# A nanobody against a small secreted protein from Fusarium

The target was a small secreted protein from Fusarium.

Target sequence: MHFTNSFVLALATSVGLVSAALPKANEYKSNDCSGDLNYGHHAFDLHMVTMDDTTHSVYQAGTSWYLFDGKTGDGGRCEGEFLGQVSGDTSPCLDLDNTVAGKRIRCLCNPLIGANTNGINSCQYV

Starting nanobody, numbered sequentially along the chain: EVQLQASGGGFVQPGGSLRLSCAASGSTSSTNDVGWFRQAPGKEREFVSAIWDFGGGISYYADSVKGRFTISRDNSKNTVYLQMNSLRAEDTATYYCAPAEALFRKNGYDYWGQGTQVTVSS

Computed backbone of the complex, before any changes:
């Protein structure tokens, strides 16, 4: 009952599948999310995920992710050029090397974390 | 899931122009991001252009179409356009529109709508 009241309006905005999914960004060395997990990230407050050069795909879910070609460092913030945005769905694997202009995705940003309450999300001003 | 429909294809001579339309239905948001893709017979589907609502709007183009094609969005009509100028025989293909995120899917995007045929021939 608690979640149904909390999500009357949120269900229309579709943040989180069925309103219970947690943000996920699991890193793989392959380009197709196959093989062993490289690094796992799955938490309600998952904000920015920086990837080193050993990661070539990410299984993402639970939120929309802004995609960037740069990072301030491992475990840091997204920076550089915006490369696109994806949302979680039934086909969540991202190939980090299959982008426009030959640019590699190096950072994912969850716009729902760190946003100010006036509607300006932290990913729009990277 | 947003349902996208491409239209506006046809026959055109080399050097000519054509404008394709992609209409989204079931969405009330101005933040829908759209990509154009094309597939010629016997070839794999390839990225053509995409537009995202970031920083007031940003567009990307495949190298093969830069300078000749322009993607644009009319939010009042919830429609994305692909203006194709200086058309060449190698632009002949079925053109599809889809959510722009289809660009990033390794296993492919499975919900391609009807395409629109563009044929460039003298």
């Amino acid at each position: 009952m608690h979640f149904t009241n909390s999500f009357v309006l949120a269900l229309a905005t579709s943040v989180g599948l069925v309103s219970a999914a947690l943000p996920k960004a699991n890193e793989y060395k392959s380009n197709d999310c196959s093989g062993d997990l490289n690094y796992g990230h799955h938490a309600f407050d998952l904000h920015m995920v920086t990837m080193d050069d050993t990661t070539h795909s990410v299984y993402q879910a639970g939120t929309s992710w802004y995609l960037f070609d740069g990072k301030t460092g491992d475990g840091g913030r997204c920076e550089g050029e915006f490369l696109g945005q994806v949302s979680g769905d039934t086909s969540p694997c991202l190939d980090l090397d299959n982008t426009v202009a030959g640019k590699r995705i190096r950072c994912l940003c969850n716009p729902l974390i760190g946003a100010n309450t006036n509607g300006i999300n932290s990913c729009q001003y990277v | 899931e947003v349902q996208l429909q491409a239209s506006g294809g046809g026959f055109v001579q080399p050097g000519g122009s054509l404008r394709l339309s992609c209409a989204a239905s079931g969405s009330t948001s101005s933040t829908n991001d759209v990509g154009w893709f094309r597939q010629a017979p016997g070839k794999e589907r390839e990225f053509v252009s995409a537009i995202w609502d970031f920083g007031g709007g940003i567009s990307y183009y495949a190298d093969s179409v830069k300078g000749r094609f322009t993607i644009s969005r009319d939010n009042s009509k919830n429609t994305v356009y692909l203006q194709m100028n200086s058309l060449r025989a190698e632009d002949t293909a079925t053109y599809y529109c889809a959510p722009a995120e289809a660009l990033f899917r390794k296993n492919g995007y499975d919900y391609w709508g009807q395409g629109t045929q563009v044929t460039v021939s003298s």

All structures and outcomes here were predicted computationally, and none was checked by experiment.

## The CDR2 tip and the end of the target chain

I'd call the first variant, G55R, a winner for predicted binding. Gly55, in the binder's CDR2, had only grazed target Gln124. Arg55 hydrogen-bonded to Gln124 through its own main chain and also bonded to the backbone of target Gln124 and Val126. Arginine is long and rich in hydrogen-bond donors, which probably suited the exposed backbone oxygens at this end of the target. This variant became the baseline.

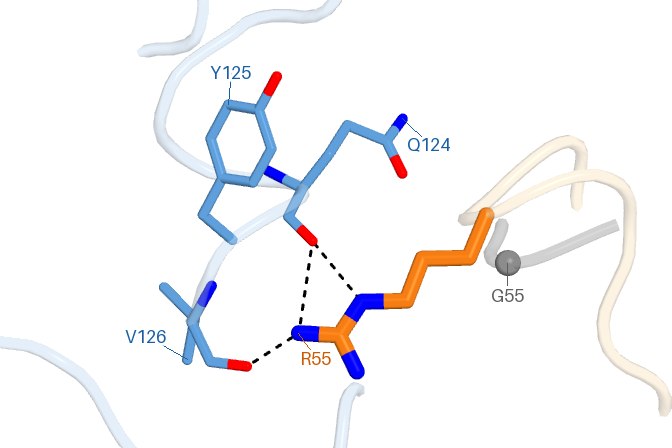
G55R beside target Gln124, Tyr125 and Val126, with the old side chain in gray, the new one in orange and the target's residues in blue. In every panel, a dashed line is a polar contact in that particular model; some don't hold up in repeat predictions, and the text doesn't count them.

The pair R55D/L103A weakened predicted binding. Asp55 gave up the arginine's hydrogen bonds and made only glancing contact with target Gln124. In CDR3, Ala103 still rested on target Val100, as the leucine had, and binder Tyr60 picked up target Ala101. I suspect the aspartate, which is short and cannot donate to a backbone oxygen, although the smaller side chain at 103 may have contributed. The baseline stayed as it was.

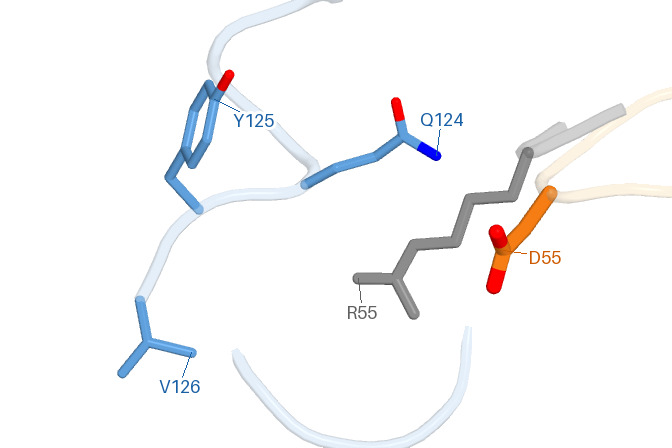
R55D with target Gln124, Tyr125 and Val126.

## The nonpolar contacts of CDR2 and CDR3

Under F54V/F104I, predicted affinity fell sharply. In the baseline, binder Phe54 lay against target Tyr66, Phe68, Phe82 and Gln124, while binder Phe104 covered target Leu67, Gly84, Val86, Leu94 and Thr99. With both rings replaced, the model could not place the binder with confidence. Valine and isoleucine are hydrophobic too, so size and flat shape probably mattered, but the loss could not be assigned to either position alone.

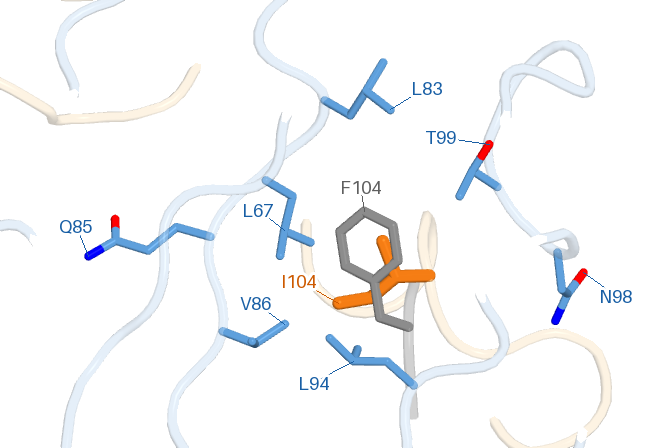
F104I among target residues including Leu67, Val86, Leu94 and Thr99.

With W52Y, the binder was predicted to hold the target less strongly. Trp52 in CDR2 had lain over target Phe82 and Gly84. Tyr52 kept that packing and added a hydrogen bond to the backbone of target Leu83. Binder Leu103 also reached target Thr99, and binder Arg105 bonded to the backbone of target Ser87 and Ser91. These gains did not explain the result; perhaps the broader indole covered the surface better. Trp52 was retained.

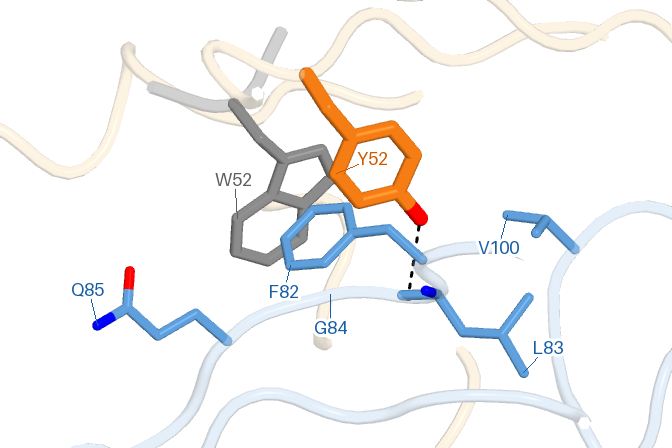
W52Y with target Phe82, Leu83, Gly84 and Gln85.

I'd call I58V/N107S about neutral for predicted binding. Shortening Ile58 in CDR2 removed its packing on target Phe82, and position 107 in CDR3 had no lasting contact as either asparagine or serine. Binder Arg105 again gained hydrogen bonds to the backbone of target Ser87 and Ser91. Either the isoleucine's contact was worth little or those bonds made up for it. Neither change was carried forward.

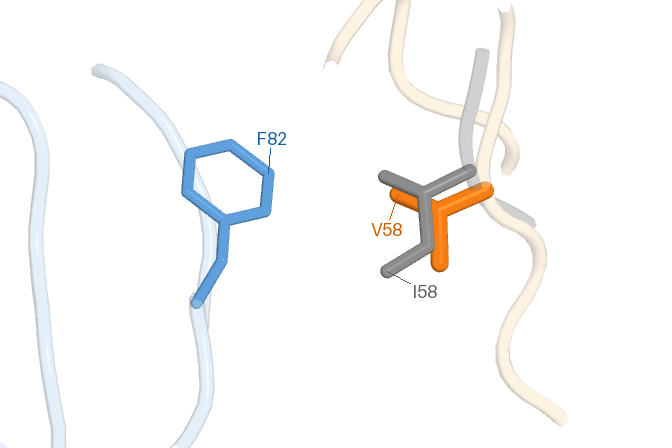
I58V next to target Phe82.

The CDR3 pair F104N/K106Y greatly weakened predicted binding, and the model gave no reliable arrangement of the complex. Lys106 had no persistent target contact in the baseline, whereas Phe104 sat on the nonpolar patch around target Leu67, Val86 and Leu94. A small polar amide would cover that patch poorly, making Asn104 the likelier cause, though Tyr106 was not tested separately.

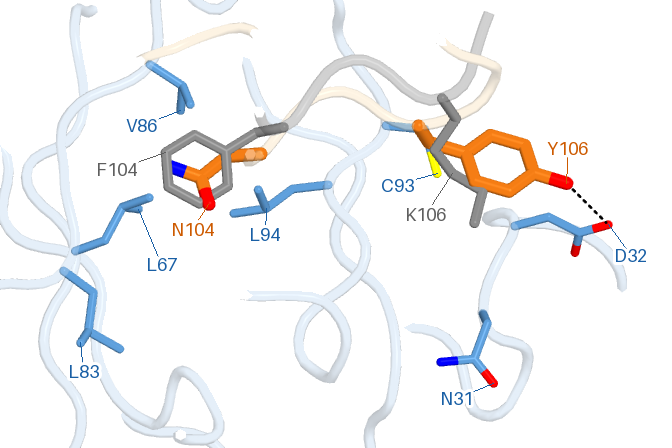
F104N/K106Y with target residues including Asp32, Leu67, Val86 and Leu94.

Under S30A/F104D/K106R, computed affinity dropped steeply, again without a dependable binding position. Neither Ser30 in CDR1 nor Lys106 had been holding the target, and their replacements were conservative. Aspartate at 104, however, would put a charge against leucine and valine, where shedding its water is costly. Every variant lacking Phe104 had fared very badly, although each carried other changes as well. The baseline was still the G55R design.

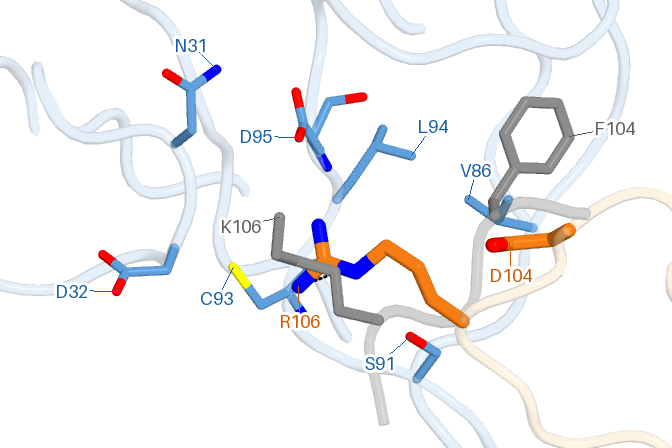
F104D/K106R with target residues including Val86, Ser91, Leu94 and Asp95.

## The CDR3 flank around target Ser91

With I58T/R105F/G108N, the binder was expected to bind more strongly. Arg105 had hydrogen-bonded to target Thr90 and leaned on Ser91. Phe105 traded that bond for packing on target Val86, Ser91 and Leu94, extending the nonpolar contact beside binder Phe104. Asn108 hydrogen-bonded to target Ser91, where the glycine had made no regular contact, while Thr58 only brushed target Phe82, on which the isoleucine had packed.

The new ring and the new hydrogen bond were both plausible sources of the gain, but their shares could not be separated. All three changes entered the baseline.

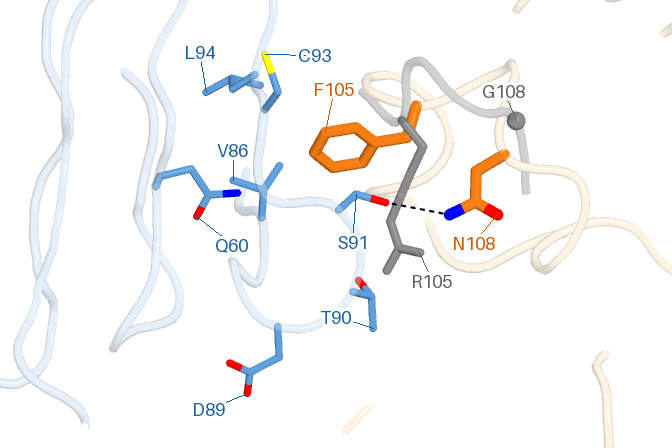
R105F/G108N with target residues including Val86, Thr90, Ser91 and Leu94.

## CDR2 and the target's aromatic cluster

I'd call F54L a heavy loser for predicted binding. Leu54 still met target Tyr66, Phe82 and Gln124, but no longer reached Phe68. Next door, binder Arg55 lost its main-chain hydrogen bond to target Gln124, and a new contact between binder Phe105 and target Cys93 did not compensate. Because this change came alone, the cost could be traced to position 54. The phenyl ring probably both filled the aromatic cluster and held the loop in place for its neighbor's bond.

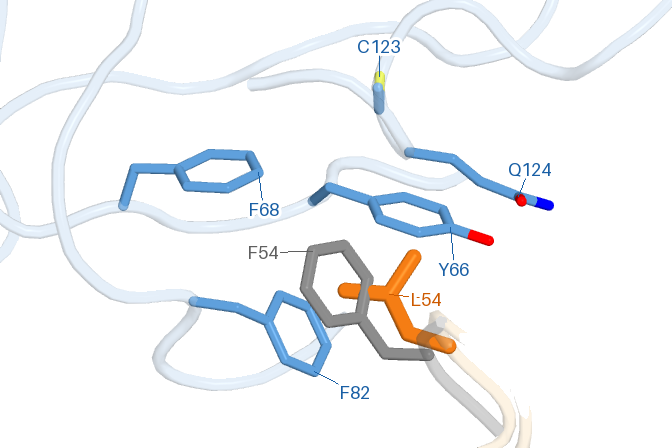
F54L with target Tyr66, Phe68, Phe82 and Gln124.

The CDR2 pair D53Y/R55F severely weakened predicted binding. Asp53 had lightly touched target Gln124, and Tyr53 made no stable contact. Phe55 exchanged the arginine's hydrogen bonds for packing on target Phe68, Phe82 and Gln124, while binder Phe54 lost Phe68. The new ring may have competed with Phe54 for the same surface, though the tyrosine could also have distorted the loop. Both changes were dropped.

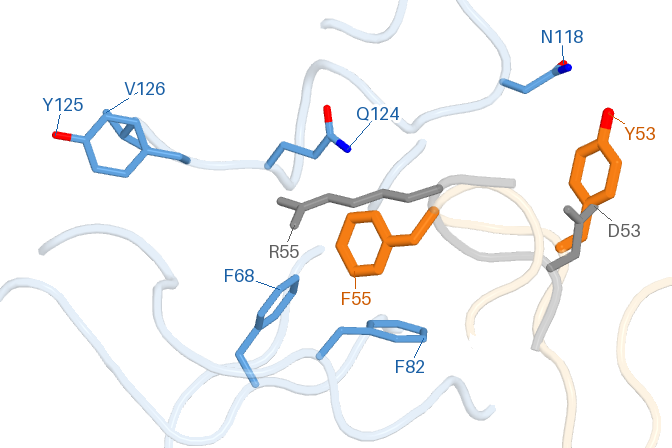
D53Y/R55F with target residues including Phe68, Phe82, Gln124 and Val126.

Under F54L/L103F/F105W, predicted affinity went down. Leu54 again missed target Phe68. Phe103 spread beyond target Val100 to Asn98 and Thr99, and binder Thr58 packed on target Phe82. Trp105 sat on target Thr90 and Ser91 instead of reaching Val86 and Leu94, and binder Asn108 lost its bond to Ser91. The decline was milder than with F54L alone, so the CDR3 changes together may have recovered something, but not enough to displace the baseline.

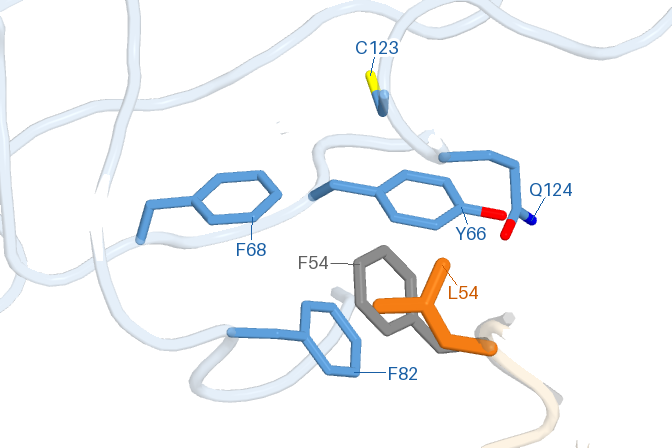
F54L, one of this variant's changes, with target Tyr66, Phe68, Phe82 and Gln124.

With W52F/R55L, the binder was modelled as binding less strongly. Phe52 touched the same target residues as the tryptophan: Phe82, Gly84 and Gln85. Leu55 packed on target Gln124 and kept the main-chain hydrogen bond to it, but its side chain could not bond to the backbone of Gln124 and Val126. Both the smaller ring and the missing donors could have cost something, in line with the earlier variants at these positions. Trp52 and Arg55 stayed.

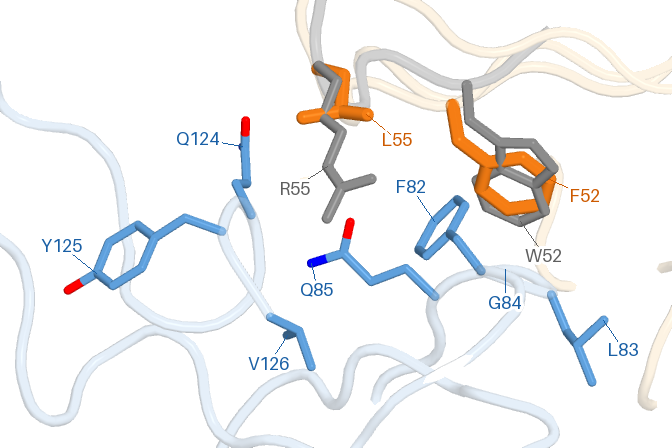
W52F/R55L with target residues including Phe82, Gly84, Gln85, Gln124 and Val126.

I'd call F54L/R55G/E101R a serious loser for predicted binding. The model could not settle on a complex. The variant combined the costly leucine at 54 with a reversal of the helpful G55R. It also flipped the charge of Glu101 in CDR3, which had packed on target Val86 and hydrogen-bonded to the backbone of Ser87. The CDR2 changes might have been enough to cause the loss, so this said little about position 101 itself.

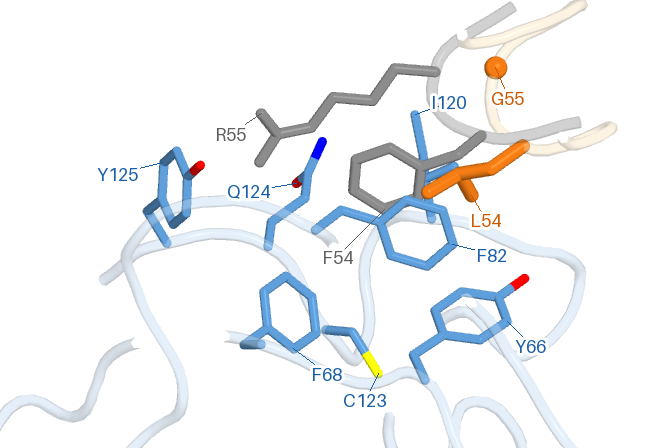
F54L/R55G with target residues including Tyr66, Phe68, Phe82 and Gln124.

## Contacts around target Val100, Thr90 and Phe68

The CDR3 pair L103V/Y109L strengthened predicted binding. Val103 packed on target Val100 just as the leucine had, and neither tyrosine nor leucine at 109 engaged the target consistently. Elsewhere, binder Thr58 settled on target Phe82 and binder Tyr60 on target Ala101, while binder Trp52 lost target Gln85. The contacts offered no clear explanation, although a small shift in how the binder sat was possible. Both changes joined the baseline.

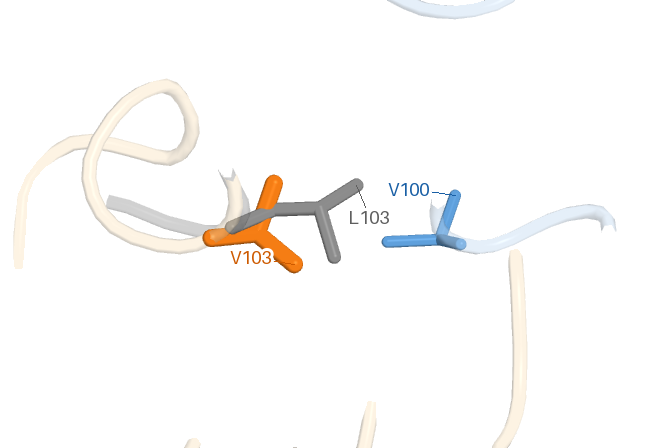
L103V against target Val100.

Under F54L/Y111L, expected affinity fell a long way. Leu111 in CDR3 kept the tyrosine's contact with target Thr90, but Leu54 once more failed to reach target Phe68. Binder Arg55 lost its main-chain bond to target Gln124 and binder Asn108 its bond to target Ser91, while binder Trp52 regained target Gln85. The result resembled that of F54L alone, so there was no need to blame Y111L. Neither change was kept.

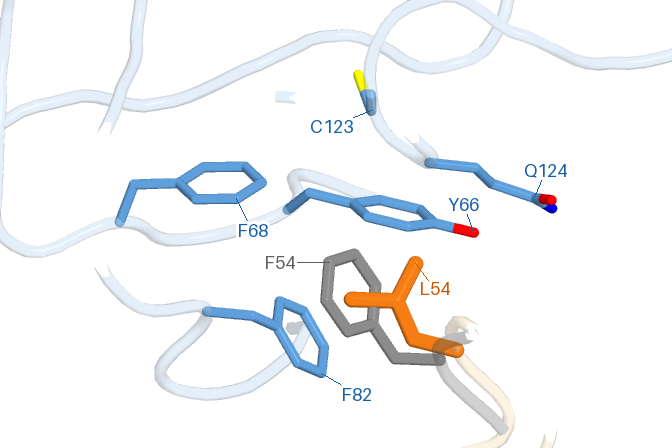
F54L, this variant's CDR2 change, with target Tyr66, Phe68, Phe82 and Gln124.

## What the target wants from a binder

The best design carried G55R/I58T/L103V/R105F/G108N/Y109L. It was predicted to bind far better than the starting nanobody, and its interface was modelled with confidence.

Final sequence: EVQLQASGGGFVQPGGSLRLSCAASGSTSSTNDVGWFRQAPGKEREFVSAIWDFRGGTSYYADSVKGRFTISRDNSKNTVYLQMNSLRAEDTATYYCAPAEAVFFKNNLDYWGQGTQVTVSS

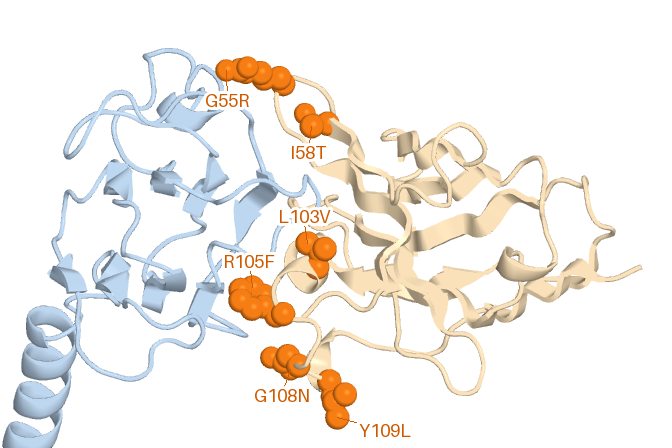
The whole final complex, with the target in pale blue, the binder in pale orange and the side chains that differ from the start as orange spheres.

The predictions favored aromatic side chains on two patches of the target. On the CDR2 side, these were binder Phe54 against target Tyr66, Phe68 and Phe82, and binder Trp52 over target Phe82 and Gly84. On the CDR3 side, they were binder Phe104 and Phe105 on the surface around target Val86 and Leu94. The preferences at 52 and 54 were shown by single changes, while those at 104 and 105 were inferred from combinations.

Around these rings, the predictions favored well-placed hydrogen bonds, most clearly from binder Arg55 to the backbone of target Gln124 and Val126. Binder Asn108 bonded to target Ser91, and binder Glu101 and Tyr60 to the backbone of target Ser87 and Phe82, respectively. A modest nonpolar side chain at binder position 103 sufficed against target Val100, and position 58 tolerated smaller residues.

The predictions argued against aliphatic replacements for Phe54 or Phe104, polar or charged residues at 104, smaller rings at 52, and side chains at 55 that cannot donate hydrogen bonds. They also cautioned against taking an added contact as progress, since several variants gained contacts and were still predicted to bind less well.